# Improving a Predicted Minibinder Against an HNH Endonuclease Motif Protein

The target is an HNH endonuclease signature motif containing protein from Nocardioides; the sequence below may be one domain of it. HNH motifs are best known from enzymes that cut DNA. The binder is a 75-residue minibinder, and both chains are numbered sequentially.

Target sequence: MTQIVIYAHLSADAITGLAGPTGDATGEALCARVEQAGQRLLSVEQVRAWCGRPDARVMIKPVIDLRERLETKGYTPTAAMRDYGIVRDGTCVFPWCGRNARLGDLDHIVPYDHDHPDRGGPTSTDNLAALCRRHHRLKTKGRWRYRMTEPGVFDWTSPLGWTYRRDHTGSRFTGRAGPEPGHVLRDDRCSDPDLHPPDE

Starting design: MVKELKKLLLKYLGIEFDEDGNVKPKTGKKITEKSFEKVMKAFNKSDDDDDDELVEADKIMDKVMDYFFKNQKLQ

A model of the two together, with the target as the first chain:
Amino acid sequence: MTQIVIYAHLSADAITGLAGPTGDATGEALCARVEQAGQRLLSVEQVRAWCGRPDARVMIKPVIDLRERLETKGYTPTAAMRDYGIVRDGTCVFPWCGRNARLGDLDHIVPYDHDHPDRGGPTSTDNLAALCRRHHRLKTKGRWRYRMTEPGVFDWTSPLGWTYRRDHTGSRFTGRAGPEPGHVLRDDRCSDPDLHPPDE
Amino acid sequence: MVKELKKLLLKYLGIEFDEDGNVKPKTGKKITEKSFEKVMKAFNKSDDDDDDELVEADKIMDKVMDYFFKNQKLQ
């Protein structure tokens, strides 16, 4: 049998509207973001209709507090950290990527060091970001670097030093890192290929 | 994958490459942040598993950016 799984993201106010009449909710409170609909907003009434089907199973996950920092020892993020990253990021955080975060991996922004974990980046929500398989491979095999400056806000630097910002409003070009600072462009001691300086 | 990227670059940015791999712009296309965004969005949707082509395509995109920065065409 084919199962269809739908992930809908609702505010607490939208959940309250599901339980009662629609009188008090605003337009935003009456909507759910549905991952399988390209992250589009659908009405809470549509979600309620789906939940009311006799062949539906409904699972409600608790509210995730994105101000909380979660951390674990070791390399592998916990299931809670994965849920945290999916909710915070929504999609792969590579500039102009729209792939659903649930379909990708959590990447260590500062790489984990398997030989000396105290020298690498922690396995924590402020050092994990959702990347699709393609852009995870690009970060690993290319020399792209990135950092999270605020929850869900990412600054990327390409191998030639071009910089980009991705946040919840989208992606944009932001400028150029200097071509000379190796600590910005070449400080991946573990796996980086040669950095490509400007040809001139 | 690299062929697909080159098609997108021609379509949205009006860019070709000469036999040496250098950027060769065609007249008639205005290069803007929005046109660059269109290329990136379309290219990021492609599926591939070839790491060597992925890295090569990324180098091509960086060369395009370097060309436009030097010529101050990206706005």

The structures here are computed models, and every verdict on binding comes from a predicted interface score, not an experiment.

In the starting model, two binder helices and the loop between them met the target. On helix 2, F36, E37, M40 and K41 packed on the target's W96, while N44 hydrogen-bonded through its side chain to H135 and to the backbone of P95 and W96. In the loop, the acids D47, D48 and D49 formed salt bridges with target arginines, among them R99 and R137. Along helix 3, D51 paired with R137 and K141, L54 packed on R134, R137 and L138, and D58 met L138 and W144. Farther along, D62 bonded to S158 and L160, and M65, D66 and F69 lay against W162.

Each candidate below is compared with the baseline, meaning the best design so far. The starting design was the first baseline.

## E to A at position 33 and D to Y at position 51

Position 33 lies on helix 2 and position 51 at the start of helix 3. This candidate ranked about level with the baseline, which was kept. E33 had only grazed the target's R172 and F173, and A33 made no steady contact. D51 had held salt bridges with R137 and K141; Y51 kept only packing on K141. Perhaps that packing made up for some of the lost charge pairing, but the two mutations were not separated.

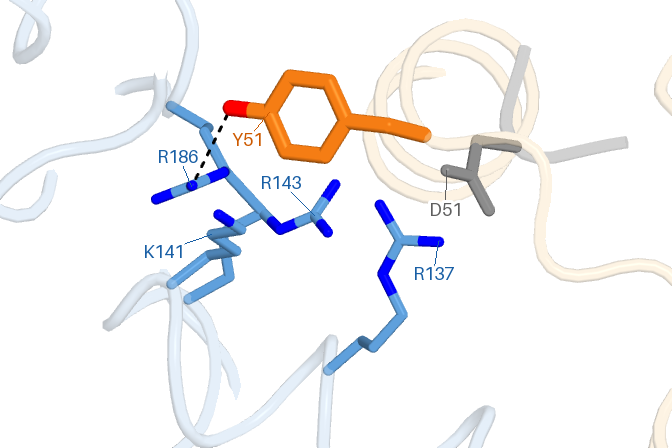
D to Y at position 51 near target residues R137 and K141, with the old side chain in gray, the new one in orange and the target in blue. Throughout, dashed lines are the polar contacts of just the one model drawn; the description keeps to bonds found in a majority of the models.

## E to A at position 37 and D to E at position 48

One mutation fell on helix 2, the other in the loop. The candidate was predicted to bind about as well as the baseline, which did not change. A37 still packed on the target's W96, as E37 had. D48 had paired with R137 through both its backbone and its charged side chain, and E48 held no steady contact there. E keeps the negative charge but is longer, so general attraction to the nearby arginines may have persisted without a fixed partner.

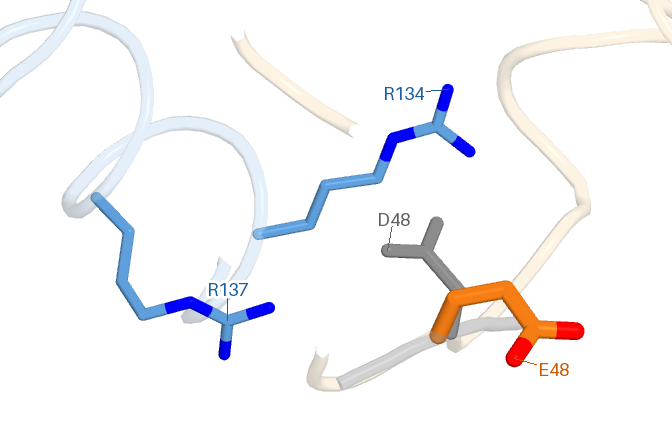
D to E at position 48, beside target residues R134 and R137.

## E to L at position 33, F to I at position 43 and K to P at position 59

Two of these positions are on helix 2, and the third is on helix 3. The candidate was a poorer predicted binder, so the baseline stood. F43 had packed on the target's R134 and bonded to it through its backbone, whereas K59 had touched nothing steadily. None of the three new side chains was placed reliably by the model. P fits poorly inside a helix, which may have contributed, but the trio cannot be untangled.

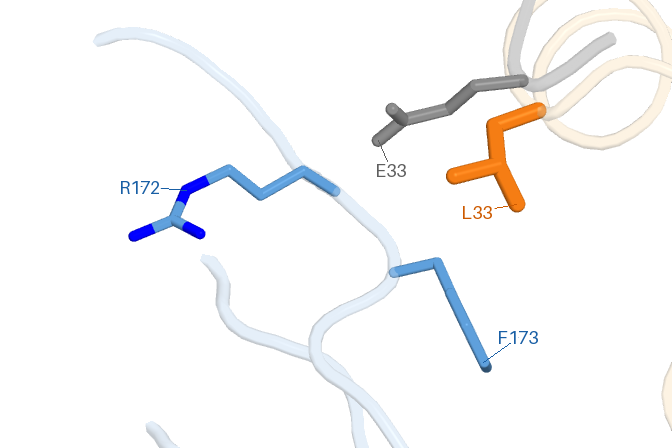
E to L at position 33, laid onto the earlier design's pose near target residues R172 and F173.

## D to E at position 50, D to N at position 62 and F to L at position 69

Here one loop residue and two helix 3 residues changed. In silico, the candidate matched the baseline without displacing it. E50 stayed at the edge of R137, much as D50 had. N62 lost the side-chain hydrogen bonds D62 had made to S158 and to the backbone of L160, but it packed on P159 and L160. L69 still covered W162 and also reached F173. That retained nonpolar contact may have offset the lost bonds.

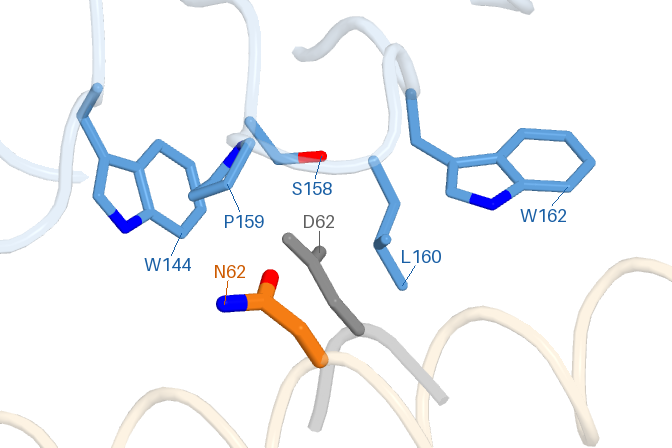
D to N at position 62, with target residues S158, P159 and L160 nearby.

## K to Y at position 41 and M to L at position 65

Position 41 faces the target's W96 from helix 2; position 65 faces W162 from helix 3. The score barely separated this candidate from the baseline, which remained in place. Y41 packed on W96 as K41 had. L65 kept M65's contacts with W162 and F173 and added Y164, a reasonable result for one nonpolar side chain replacing another. Elsewhere, D62 lost its hydrogen bonds and D66 its salt bridge with R176.

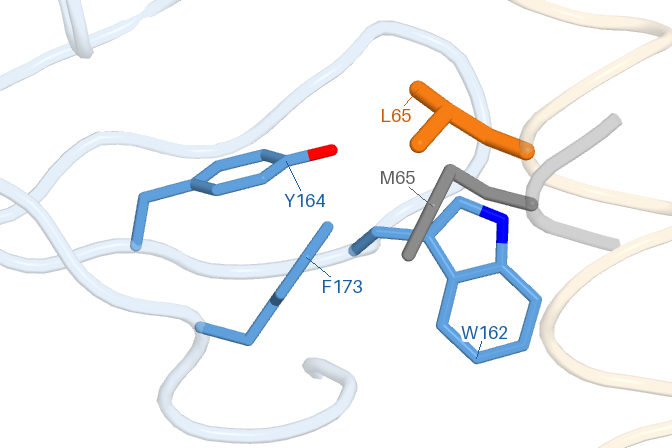
M to L at position 65 against target residues W162, Y164 and F173.

## E to D at position 37

This mutation stood alone on helix 2, where E37 packed on the target's W96. It was predicted to weaken binding, and the baseline was retained. D keeps the negative charge on a shorter side chain, and the model gave it no dependable position. Neither charge nor length accounts for the drop, since the still shorter, uncharged A37 had been tolerated alongside another mutation. The contacts leave this result unexplained.

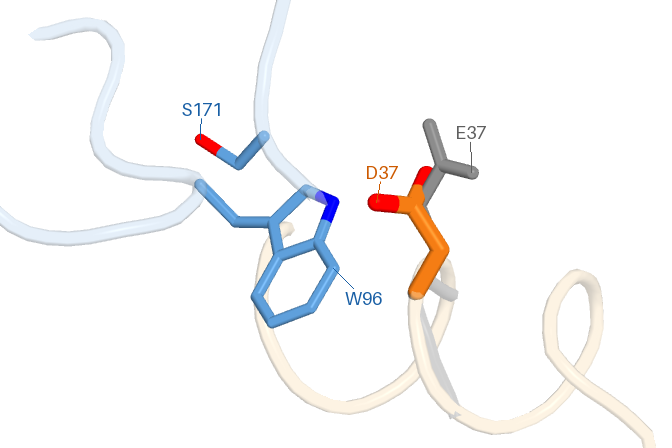
E to D at position 37, laid onto the earlier design's pose by target residue W96.

## M to D at position 1, M to F at position 40 and K to E at position 45

These mutations touched the binder's first residue and two positions on helix 2. Together they outperformed the baseline in silico, and all three were carried into a new baseline. M1 had only brushed R134, and D1 made no steady contact. F40 kept M40's packing on W96 and added Y164. K45 had bonded to R99 through its backbone; E45 lost that bond and stayed only loosely near R99. The broader aromatic contact at position 40 may have helped, although the trio was never split.

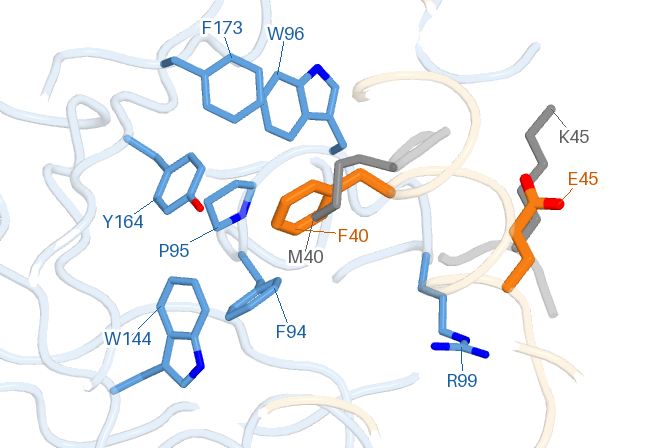
M to F at position 40 and K to E at position 45, near target residues W96, R99 and Y164.

## S to M at position 46

Position 46 is in the loop, close to the target's R99 and R134. This single mutation was predicted to strengthen binding, so M46 joined the baseline. The backbone hydrogen bonds to R99 and R134 were present both before and after. M is larger and less polar than S, yet no new side-chain contact appeared, so the listed contacts do not explain the gain.

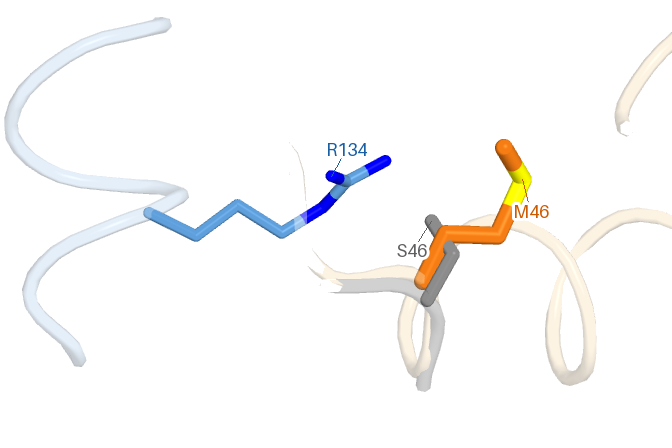
S to M at position 46, next to target residue R134.

## D to Q at position 66 and F to Y at position 69

Both positions sit late on helix 3, against the target's W162. The pair was superior by the score, and both mutations entered the baseline. D66 had packed on W162 and hydrogen-bonded to it; Q66 kept only the packing. Y69 preserved F69's contact with W162 and extended to F173. An aromatic ring at 69 suits this aromatic surface, which may be part of the gain, but neither mutation was tested alone.

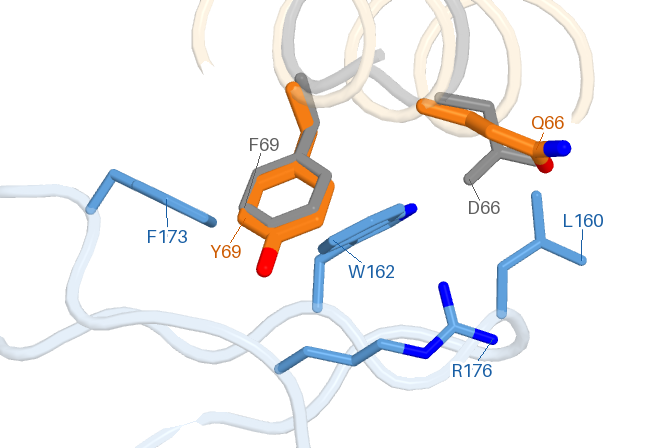
D to Q at position 66 and F to Y at position 69, beside target residues W162 and F173.

## E to F at position 37 and N to W at position 44

This pair placed two large aromatic residues on helix 2. It ranked far lower than the baseline, which was left unchanged. E37 had packed on W96. N44 had done more, hydrogen-bonding through its side chain to H135 and to the backbone of P95 and W96, and through its own backbone to R99 and R134. Neither replacement settled into a trustworthy position. W is much bulkier than N and cannot reproduce all of its polar bonding, a likely problem at 44, though F37 may share the blame.

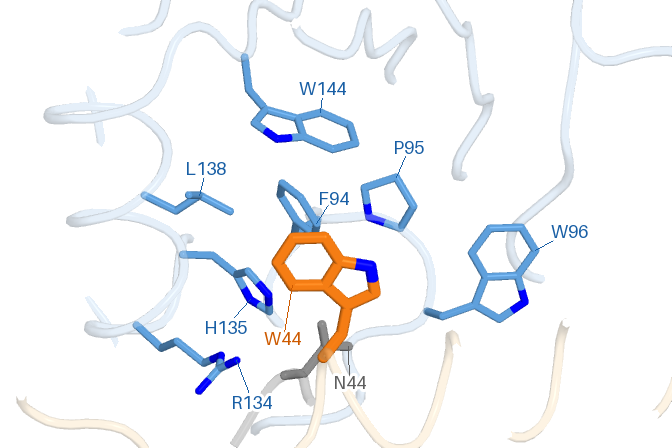
N to W at position 44 among target residues P95, W96, R134 and H135.

## D to E at position 48 and D to Y at position 62

The loop mutation from an earlier candidate returned, now joined by one on helix 3. The result was a much poorer predicted binder, and the baseline held. D48 had formed salt bridges with R134 and R137, while D62 had bonded to S158 and the backbone of L160 and packed on L160. The model was unsure of both new side chains. Y62 is far larger than D or the tolerated N, so crowding is a plausible cause, but the pair was not separated.

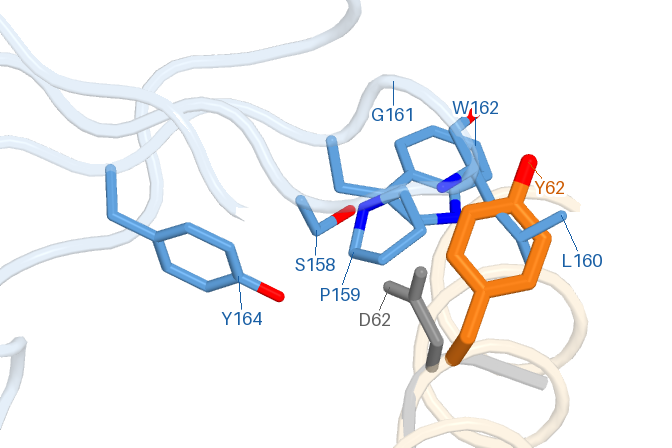
D to Y at position 62, laid onto the earlier design's pose near target residues S158 and L160.

## V to F at position 55 and M to Y at position 65

Both mutations enlarged side chains on helix 3. The candidate fell well short of the baseline in predicted binding and was set aside. V55 had packed on K141 and G142; F55 met L138 and K141 instead. Y65 kept W162 and F173 but lost Y164. Other contacts also slipped, including Y69's packing on F173 and D51's on K141. The added bulk may have disturbed its surroundings, but which mutation mattered more is unknown.

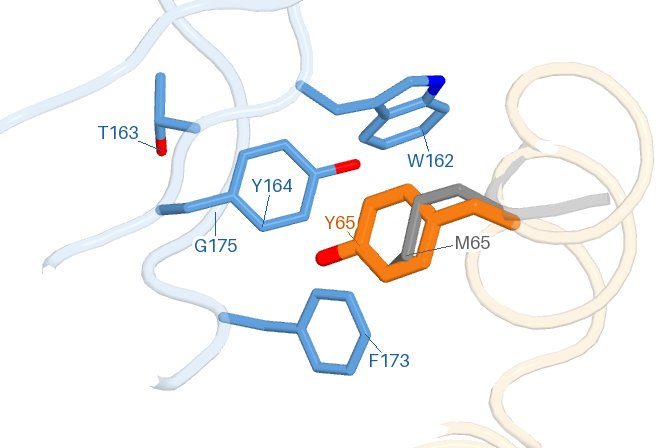
M to Y at position 65, facing target residues W162, Y164 and F173.

## L to E at position 54

L54 sits on helix 3, packed on the target's R134, R137 and L138. Changing it alone was predicted to weaken binding greatly, and the baseline kept its L. E54 gained a salt bridge with R137 but lost the packing. F40, D51 and V55 each lost a contact as well. A charged side chain is a poor replacement for a nonpolar one beside L138, and the new salt bridge apparently did not compensate.

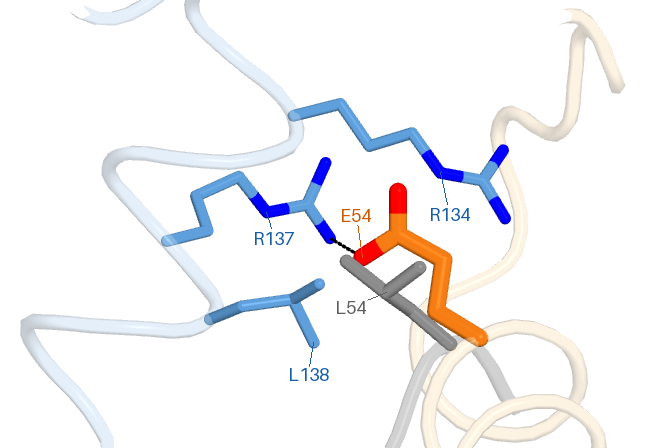
L to E at position 54, with target residues R134, R137 and L138.

## E to W at position 37 and M to E at position 46

This candidate altered helix 2 and the loop together. It underperformed the baseline by a wide margin in silico, so M46 and E37 stayed. W37 still packed on W96, but K41 no longer did. E46 kept a backbone bond to R134 and gained one to R99. With these contacts largely preserved, they do not account for so large a drop, and the two mutations cannot be told apart.

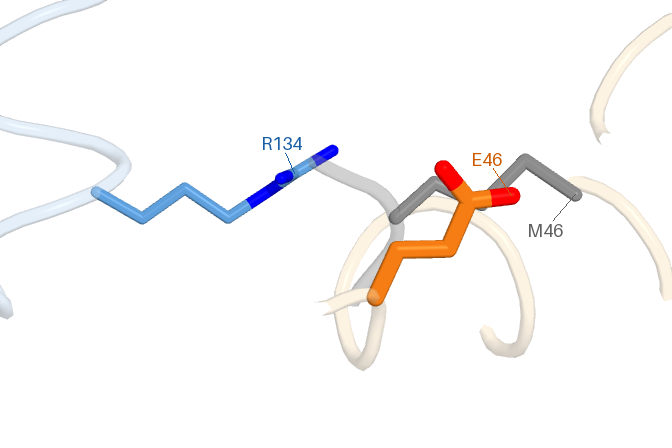
M to E at position 46, close to target residue R134.

## K to R at position 59

Position 59 is on helix 3 and made no steady contact with the target. The score hardly moved, and the baseline was not replaced. R59 also touched nothing steadily. Both side chains are long and positively charged, so a neutral prediction fits a conservative change away from the interface.

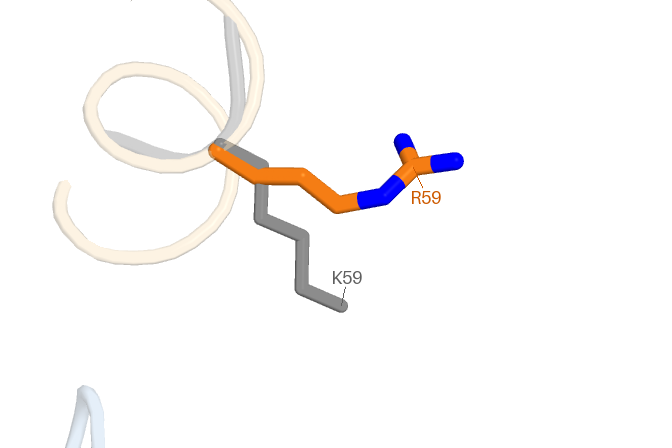
K to R at position 59, with the old binder laid onto the new pose and no target residue close enough to be drawn.

## D to P at position 58

D58, on helix 3, packed on the target's L138 and W144 and hydrogen-bonded to W144. With this one mutation the predicted binding dropped steeply, and the baseline was unaffected. P58 kept only the contact with L138. L54 and V55 lost some of their packing too, although N44 gained contact with F94. P tends to disrupt helices, which may explain why the losses spread beyond position 58.

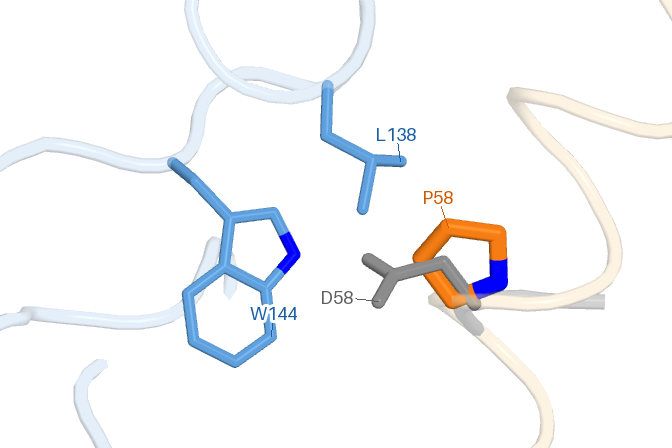
D to P at position 58, with the old binder laid onto the new pose near target residues L138 and W144.

## N to Q at position 44, L to I at position 54 and V to Y at position 55

One mutation fell on helix 2 and two on helix 3, all at positions in contact with the target. The candidate ranked far below the baseline, which again stood. The polar bonds of N44, the packing of L54 on R134, R137 and L138, and that of V55 on K141 and G142 were all replaced by side chains the model could not place firmly. Q is polar like N but longer, so polarity alone may not be enough at 44. The trio hides each mutation's share.

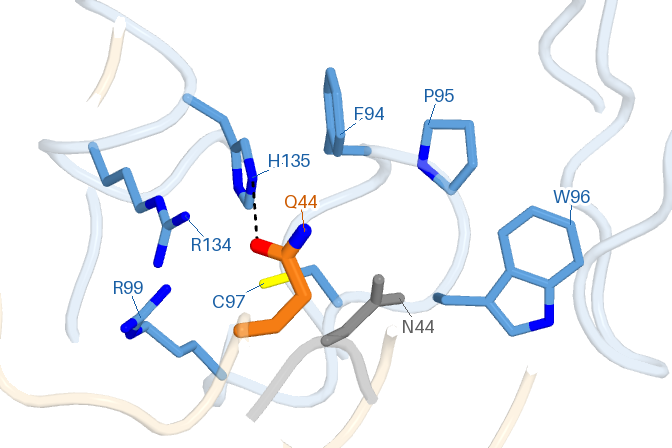
N to Q at position 44 among target residues P95, W96, R134 and H135.

## The best design

The best design carried M1D, M40F, K45E, S46M, D66Q and F69Y, and it was predicted to bind far better than the starting design.

Best design: DVKELKKLLLKYLGIEFDEDGNVKPKTGKKITEKSFEKVFKAFNEMDDDDDDELVEADKIMDKVMQYFYKNQKLQ

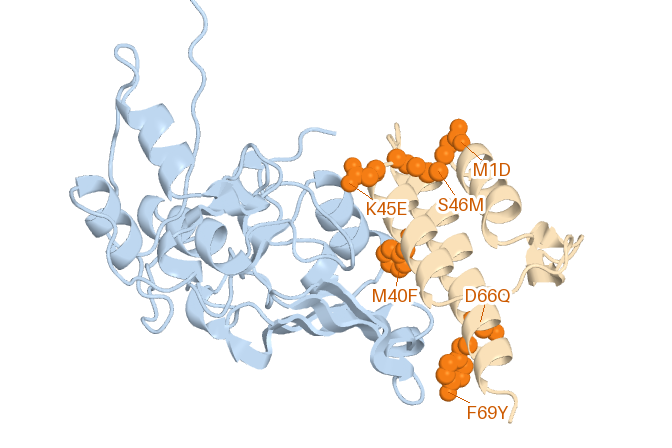
The whole complex, with the target in pale blue, the binder in pale orange and the side chains that differ from the start as orange spheres.

## What this target wants from a binder

The predictions favor a helix 2 that covers the target's W96. F at 40 suits that aromatic patch, though it arrived with two other mutations. K and Y were both acceptable at 41. At 37, E is the safest choice: D alone weakened the prediction, A was tolerated in a pair, and F and W appeared only in pairs that fell sharply. N44 looks valuable for its polar bonds to P95, W96 and H135, and both candidates that replaced it dropped steeply, though never through that change alone.

In the loop, M at 46 has the clearest support, having improved the prediction by itself. Acids at 48 and 51 suit the basic residues R134, R137 and K141, yet changes at each were tolerated in at least one combination, so no single salt bridge looks indispensable.

On helix 3, the predictions favor a nonpolar L at 54 and D at 58; E and P, respectively, were costly there on their own. A small V at 55 is the cautious choice, since larger aromatics appeared only in failing combinations. Position 62 accepted D or N, while Y came with a steep drop in a pair. M or L served at 65, and an aromatic ring at 69 fits W162 and F173, though L was also tolerated. Above all, the predictions advise against putting charge in place of the packing at 54, breaking helix 3 with P, or adding bulk where a small side chain already fits.